# Editing a nanobody against a recombinase zinc beta ribbon domain

The target is a recombinase zinc beta ribbon domain-containing protein from Bacillota.

Target sequence: MSLLKGLIYCSKCGKKHKFKKRAKKHTYVCSTYDNYGANHCSRNQINEDEVLWLISGHFNIFEDEIDRSFIQDNISKIIGNPESEEVKVIYKNGEESIYSSSLIIR

Starting nanobody, numbered sequentially along the chain: QVQLVETGGGLVQPGGSLKLSCAASGSDIRIYAMGWYRQAPGKQRELVATMRSPDNIDSEDSVKGRFTISRDNAKNTVYLQMNSLKPEDTAVYYCNAIKLGSGVTEYWGQGTQVTVSS

Folding the sequences together gives this model.
Amino acid sequence: MSLLKGLIYCSKCGKKHKFKKRAKKHTYVCSTYDNYGANHCSRNQINEDEVLWLISGHFNIFEDEIDRSFIQDNISKIIGNPESEEVKVIYKNGEESIYSSSLIIR
Amino acid sequence: QVQLVETGGGLVQPGGSLKLSCAASGSDIRIYAMGWYRQAPGKQRELVATMRSPDNIDSEDSVKGRFTISRDNAKNTVYLQMNSLKPEDTAVYYCNAIKLGSGVTEYWGQGTQVTVSS
């Protein structure tokens, strides 16, 4: 199940990300890049499991407590920045969480 | 506030084995990415292995096949099983916990010495 479908936006072009399932991994890529290629936008790939980890840390809950209902009740939108490689989650209560792929364990 | 305490270090002969433990208190390790780092004299601290979940494990190439990270959630403890030890594995081994949220939360243990020498 794609938990984050329809919630992720590319900061470069403003368009939503498309869901991509590769084997067991749920990923999201910029729709402009996916439709028109690198000359029009960046791939800006976002991994669902990393976003769920960010959300779990924000609420101090386990990742398996995050289902579609929890997402719909708590998440306003998610913004991926392909230049900084930052991902921002904007919560319905006005709070925000940010991570960078460079902060993910290397 | 999380505290991490490493145990299990010591002196071992080449080819030997050790199992390091990192007991955490103050929070549940399941919400953290848990990791082992090491620092040899005169070198930069380097990643050895990390674990966020059983399906999200990574390790440095030089230790793949020899070192295994694992955890026991009931004991709130993460382990590093080190097999086929070599003199170049001699270092202080550190436990690390990282949680993302409104910012990055990171904790380090005090370290445990591993010495591989005949």

All structures and binding outcomes here are computed predictions, with no experiment behind them.

Step 1. A33I and V104A, placed in the starting design, shift predicted binding very unfavorably. The binder's A33, in CDR1, lies against target W53 and I105, while V104 in CDR3 meets target L103. The variant cannot be placed reliably on the target. Isoleucine may crowd a space that suits a methyl group, or alanine may fall short of L103.

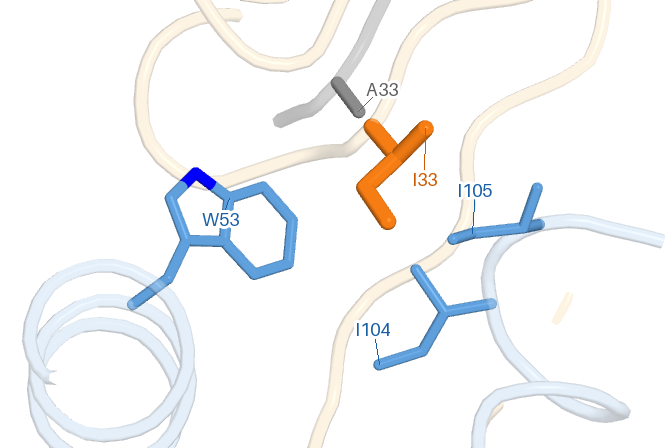
A33I beside target W53, I104 and I105, with the old side chain gray, the new one orange and target residues blue. Only one of the repeated predictions is pictured each time, with dashes for its possible hydrogen bonds; the discussion ignores those that don't recur across predictions.

Step 2. Predicted affinity after D28M and S102L is greatly reduced. The binder's D28 in CDR1 rests on target F62, and S102 in CDR3 grazes target H58, E96 and S97. Both edits exchange a small polar group for a larger hydrophobic one, and no dependable binding mode emerges. Leucine may suit those polar neighbors poorly.

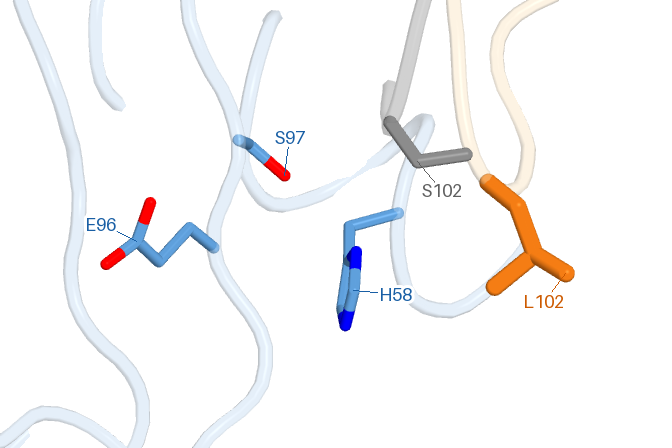
S102L near target H58, E96 and S97, with the variant superimposed on the earlier pose.

Step 3. A33T with L100S seems to hurt modelled binding badly. The binder's L100 in CDR3 sits among W53 and L54 of a target helix and Y99 of a target strand. Serine is too small and polar to cover such a patch, and threonine again puts a branched side chain at 33. Either could explain why the variant's placement is uncertain.

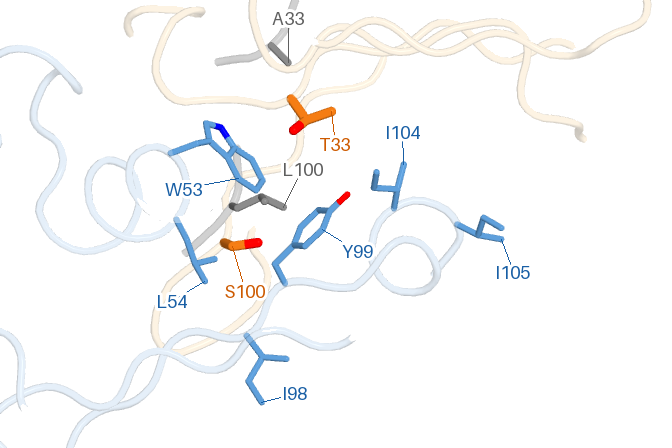
L100S and A33T with target W53, L54, Y99 and I105.

Step 4. Y32R and N56I, introduced into the running best, make predicted binding much weaker. The binder's Y32 in CDR1 only brushes target W53, and N56 in CDR2 only brushes target D49. Such light contacts do not explain why a reliable pose is lost, although isoleucine is an unpromising neighbor for a carboxylate.

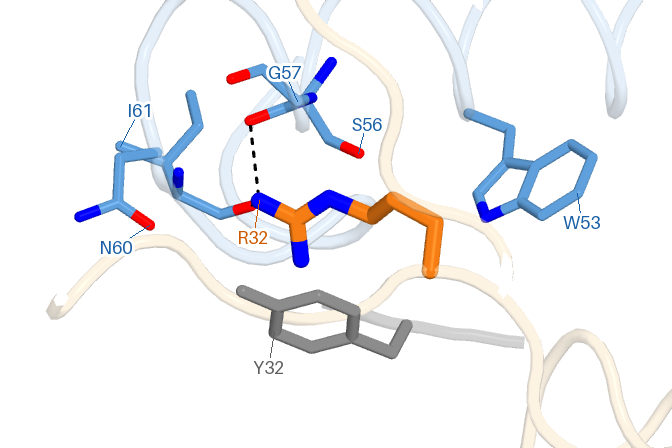
Y32R near target W53, S56, G57 and N60.

Step 5. With D28E and R52T, computed affinity falls sharply. The binder's R52 in CDR2 forms salt bridges with target D49 and E63 and leans on W53. Threonine has neither that charge nor that reach, while glutamate lengthens the side chain beside target F62. With no trustworthy model of the variant complex, the cause stays open.

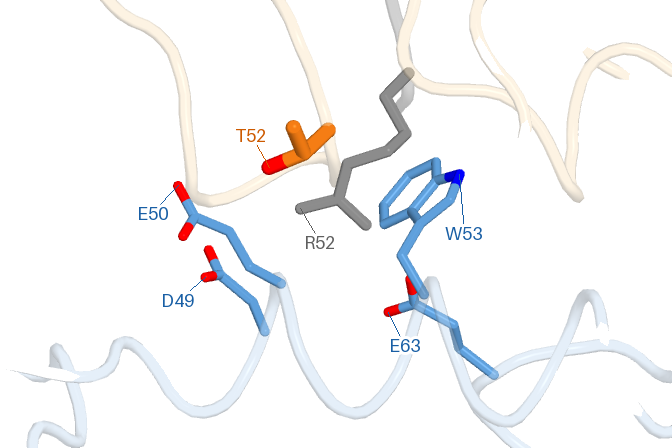
R52T with target D49, E50, W53 and E63.

Step 6. D28F with R52M appears very harmful to predicted binding. Phenylalanine could in principle stack on target F62, and methionine is long enough to replace some of arginine's contact with target W53. Neither possibility yields a convincing pose, so matching hydrophobic groups is evidently not enough here.

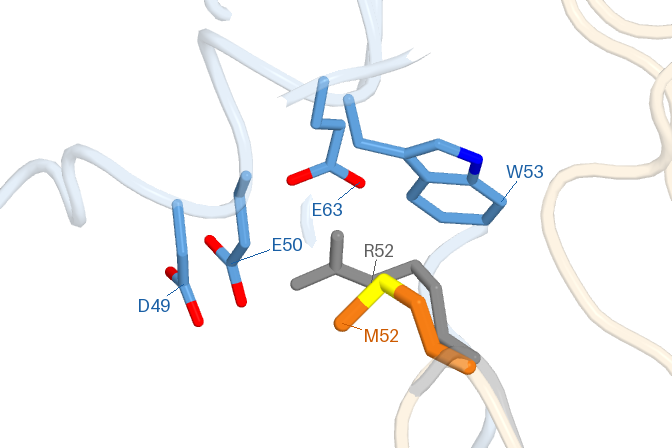
R52M near target D49, W53 and E63, with the variant superimposed on the earlier pose.

Step 7. A33T and K99G move predicted binding far in the unfavorable direction. The binder's K99 in CDR3 lies across target G57 and hydrogen-bonds to N60. Glycine removes that side chain and may loosen the loop, and the variant has no well-defined placement. A33T also appears in step 3, so the loss cannot be assigned to K99G alone.

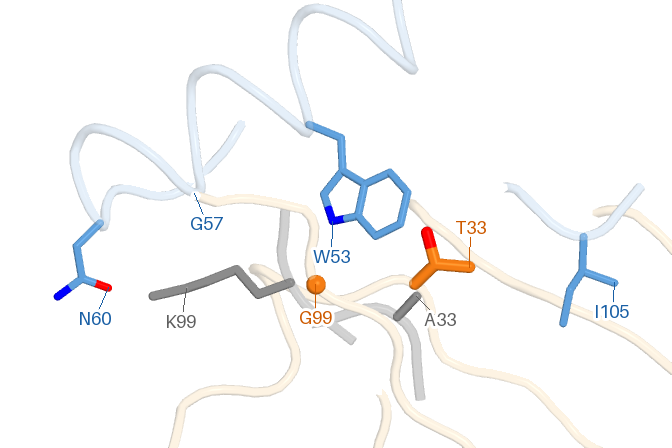
A33T and K99G with target W53, G57, N60 and I105.

Step 8. Predicted affinity after R52K and G101Y is reduced. Lysine keeps the positive charge facing target D49 and E63, but lacks arginine's flat, hydrogen-bonding tip. The binder's G101 in CDR3 makes a backbone hydrogen bond to target S97, in a spot where a tyrosine ring may not fit. The pose is again uncertain, and the starting design remains the running best.

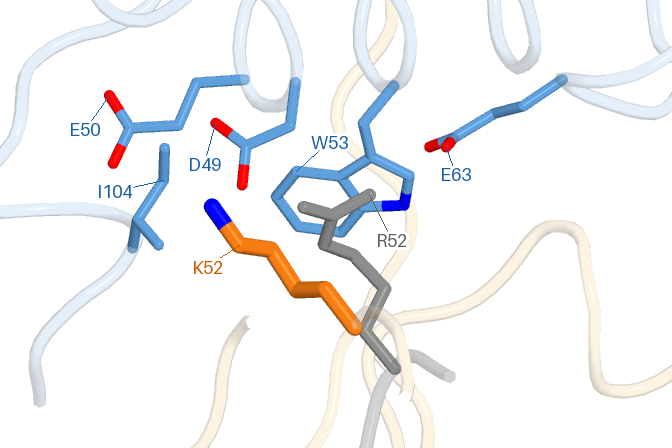
R52K with target D49, E50, W53 and E63.

Step 9. D55S with D58E, both in CDR2, seems to help modelled binding greatly. Binder position 55 has no consistent target contact before or after, and position 58 trades a glancing contact with target R106 for one with I105. Elsewhere, the binder's I31 reaches target N60, framework Y37 hydrogen-bonds to the backbone of target I104, and T50 leaves target I105. The edited residues' contacts do not explain the gain, though removing a negative charge from a loop near target D49 and E50 may contribute. Both edits are carried forward.

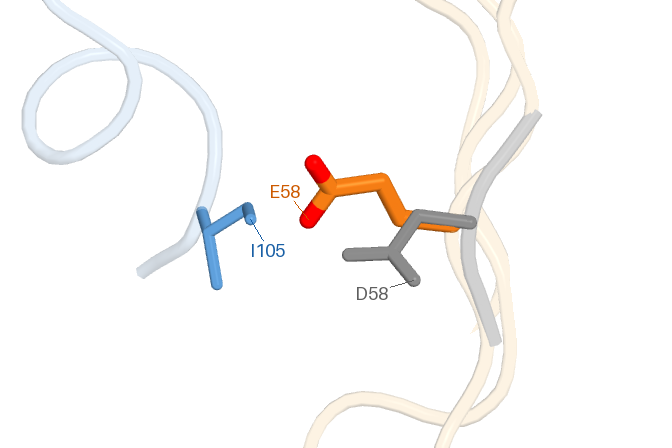
D58E beside target I105, with the old binder superimposed on the new pose.

Step 10. K99R and L100F, placed in the new running best, weaken predicted binding severely. Arginine stays against target G57 and bonds to its backbone, but gives up lysine's hydrogen bond to N60. Phenylalanine touches the same target residues as leucine: W53, L54, Y99, L103 and I104. The binder's I31 also loses target N60, which suggests that the damage lies around that residue.

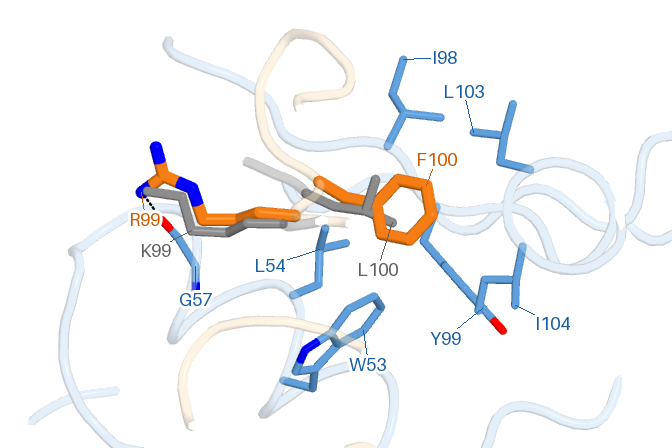
L100F and K99R with target W53, L54, G57, Y99, L103 and I104.

Step 11. Computed affinity after Y32T and L100V is much lower. Valine is hydrophobic but shorter than leucine, so it may fail to span the patch between target W53 and I104. Threonine removes a ring that has only marginal contact with target W53. The variant finds no secure pose in which to check either effect.

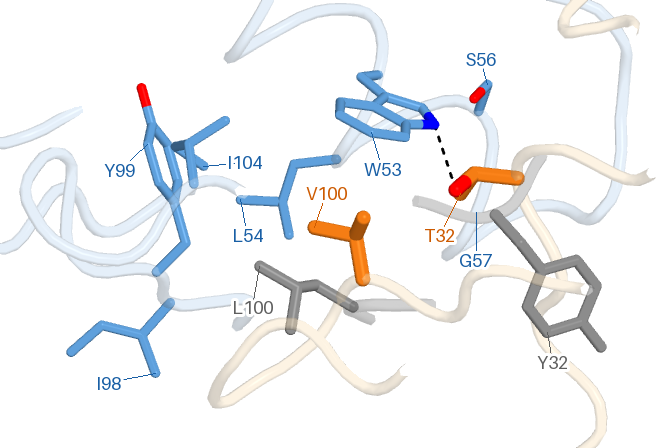
L100V and Y32T with target W53, L54, Y99 and I104.

Step 12. R30F with N56M looks strongly detrimental to predicted binding. The binder's R30 in CDR1 lies along target F62, and N56 is at the fringe of target D49 and E50. Both become hydrophobic, and the binding mode becomes uncertain. Methionine may be a poor match for the acidic pair, but the edits are not tested separately.

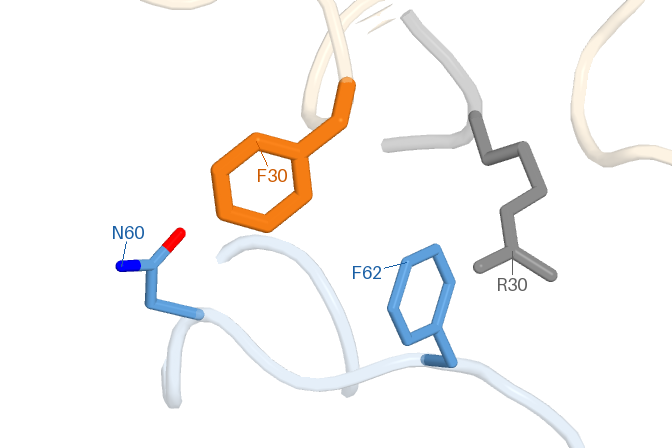
R30F near target N60 and F62.

Step 13. I31F and L100F shift predicted binding favorably. The binder's I31 touches target N60 and F62, and F31 extends that coverage to S56, G57 and I61. The backbone hydrogen bond to target W53 passes from binder position 31 to R30. F100 keeps target W53, Y99, L103 and I104 but lets go of L54, while the binder's K99 and G101 gain hydrogen bonds to the backbones of target G57 and I98, respectively. The broader reach of F31 is a plausible source of the gain, and L100F is clearly tolerable in this setting, which casts suspicion on K99R in step 10. Both edits are kept.

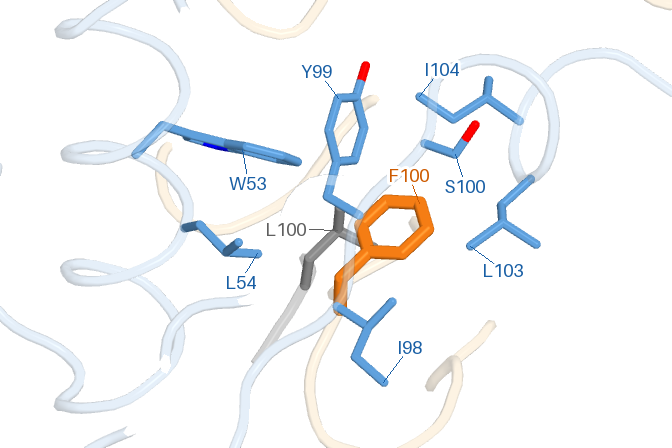
L100F among target W53, L54, Y99, L103 and I104.

Step 14. Predicted affinity after R52Y and E106D is essentially unchanged. Tyrosine gives up the salt bridge that R52 now makes with target E50, stays on W53 and adds Y99 and I104, while the binder's N56 picks up a hydrogen bond to E50. In CDR3, D106 preserves the salt bridge to target R106, but S102 loses a hydrogen bond to the backbone of target E96. Gains and losses may cancel, and a charge at 52 seems dispensable in this design. Neither edit is kept.

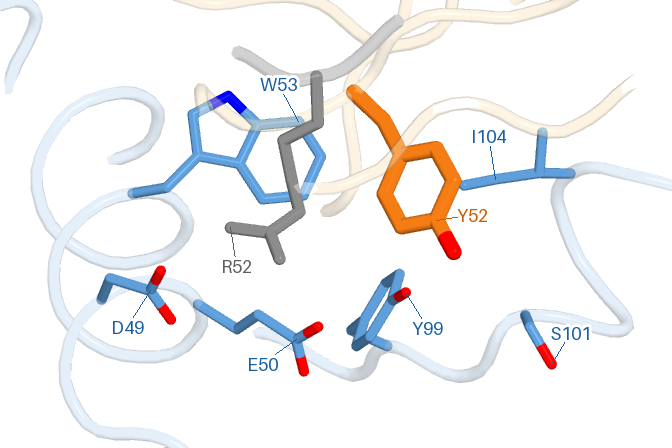
R52Y with target E50, W53, Y99 and I104.

Step 15. K99R with F100L seems to hurt modelled binding heavily. This time arginine keeps the hydrogen bonds to target G57 and N60, but no longer lies snugly against G57, and the binder's F31 loses that contact too. Leucine regains target L54 and drops L103, and the binder's G101 loses its backbone bond to target I98. Since leucine serves in earlier running bests and K99R is shared with step 10, arginine is the likelier culprit, perhaps because its broad tip fits poorly here.

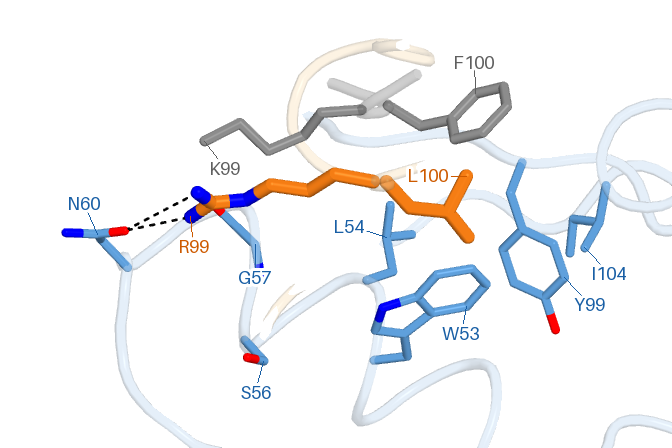
F100L and K99R with target W53, L54, G57, N60 and Y99.

Step 16. Y32D and F100Y, made in the running best, shift predicted binding steeply downward. The pose moves: Y100 leaves target W53 and I104 and takes up L54 and I98, still touching Y99 and L103. D32 makes a backbone hydrogen bond to target W53, but the binder's D28 and R30 both come off target F62. The added hydroxyl may be unwelcome in the hydrophobic patch, although every replacement of Y32 has also accompanied a large predicted loss.

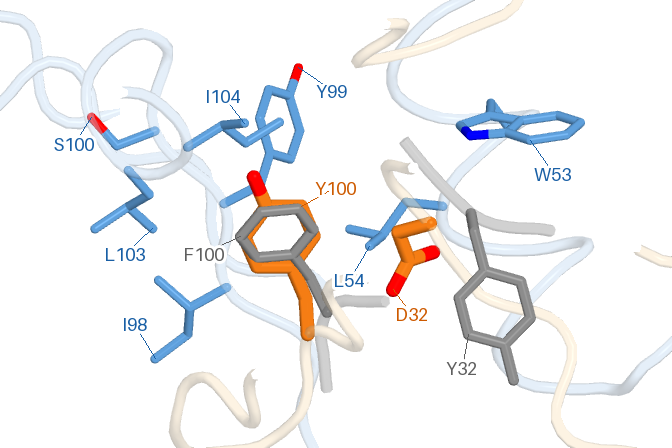
F100Y and Y32D with target W53, L54, I98, Y99, L103 and I104.

Step 17. Predicted affinity after S102T and G103T, both in CDR3, is improved. T102 keeps serine's hydrogen bonds to the backbone of target E96, and position 103 has no regular target contact in either form. Framework L47 gains a backbone bond with target R106, and the binder's S55 bonds to target D49. The binder's R52 moves from target E50 and W53 to I104, and G101 loses its bond to target I98. The threonines make no new contacts that explain the result, but they may stiffen the loop. Both edits are kept.

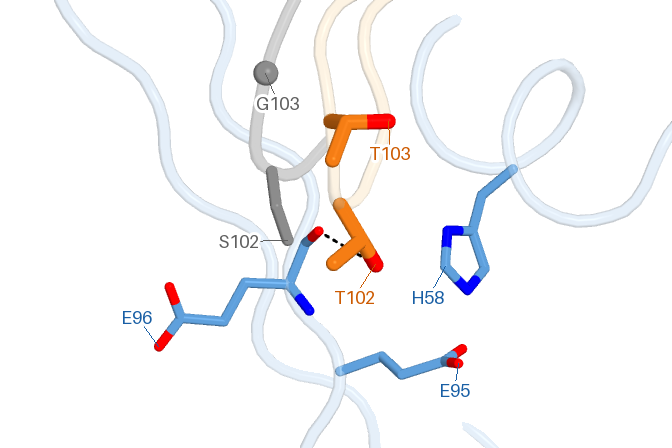
S102T and G103T near target H58, E95 and E96.

The best design overall is that of step 17, which carries I31F, D55S, D58E, L100F, S102T and G103T. Its interface is modelled with confidence, and its predicted binding is far better than that of the start.

Final sequence: QVQLVETGGGLVQPGGSLKLSCAASGSDIRFYAMGWYRQAPGKQRELVATMRSPSNIESEDSVKGRFTISRDNAKNTVYLQMNSLKPEDTAVYYCNAIKFGTTVTEYWGQGTQVTVSS

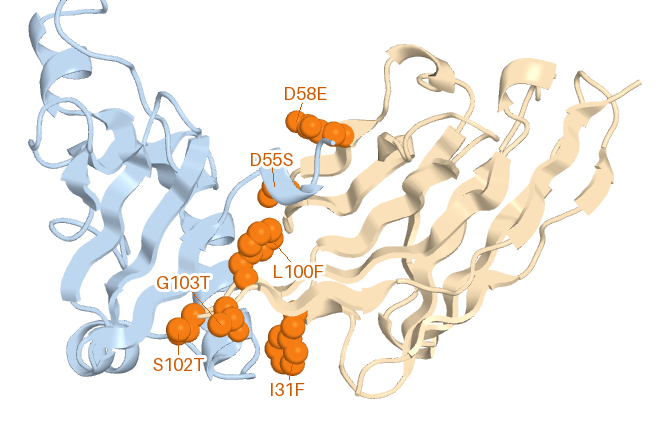
The final complex, with the target pale blue, the binder pale orange and side chains that differ from the start as orange spheres.

The predictions favor a binder that covers two neighboring surfaces. On the hydrophobic patch of target W53, L54, I98, Y99, L103 and I104, they favor phenylalanine or leucine at binder position 100, with a small alanine at 33 beside W53. Along target S56 to F62, they favor phenylalanine at binder position 31 and lysine at 99, with D28 and R30 retained against F62.

The edges are best served by polar groups. The binder's S53, S55 and N56 hydrogen-bond to target D49 and E50, serine or threonine at 102 meets the backbone of target E96, and an acid at 106 pairs with target R106. Position 52 accommodates arginine or tyrosine, and framework Y37 and L47 hold the target's C-terminal backbone.

The predictions disfavor variants with shorter or hydroxyl-bearing residues at 100, arginine or glycine at 99, branched residues at 33, hydrophobic residues at 56, or replacements of D28 and Y32. Because every edit is tested with a partner, these preferences are inferences from pairs, strongest where the same pattern recurs.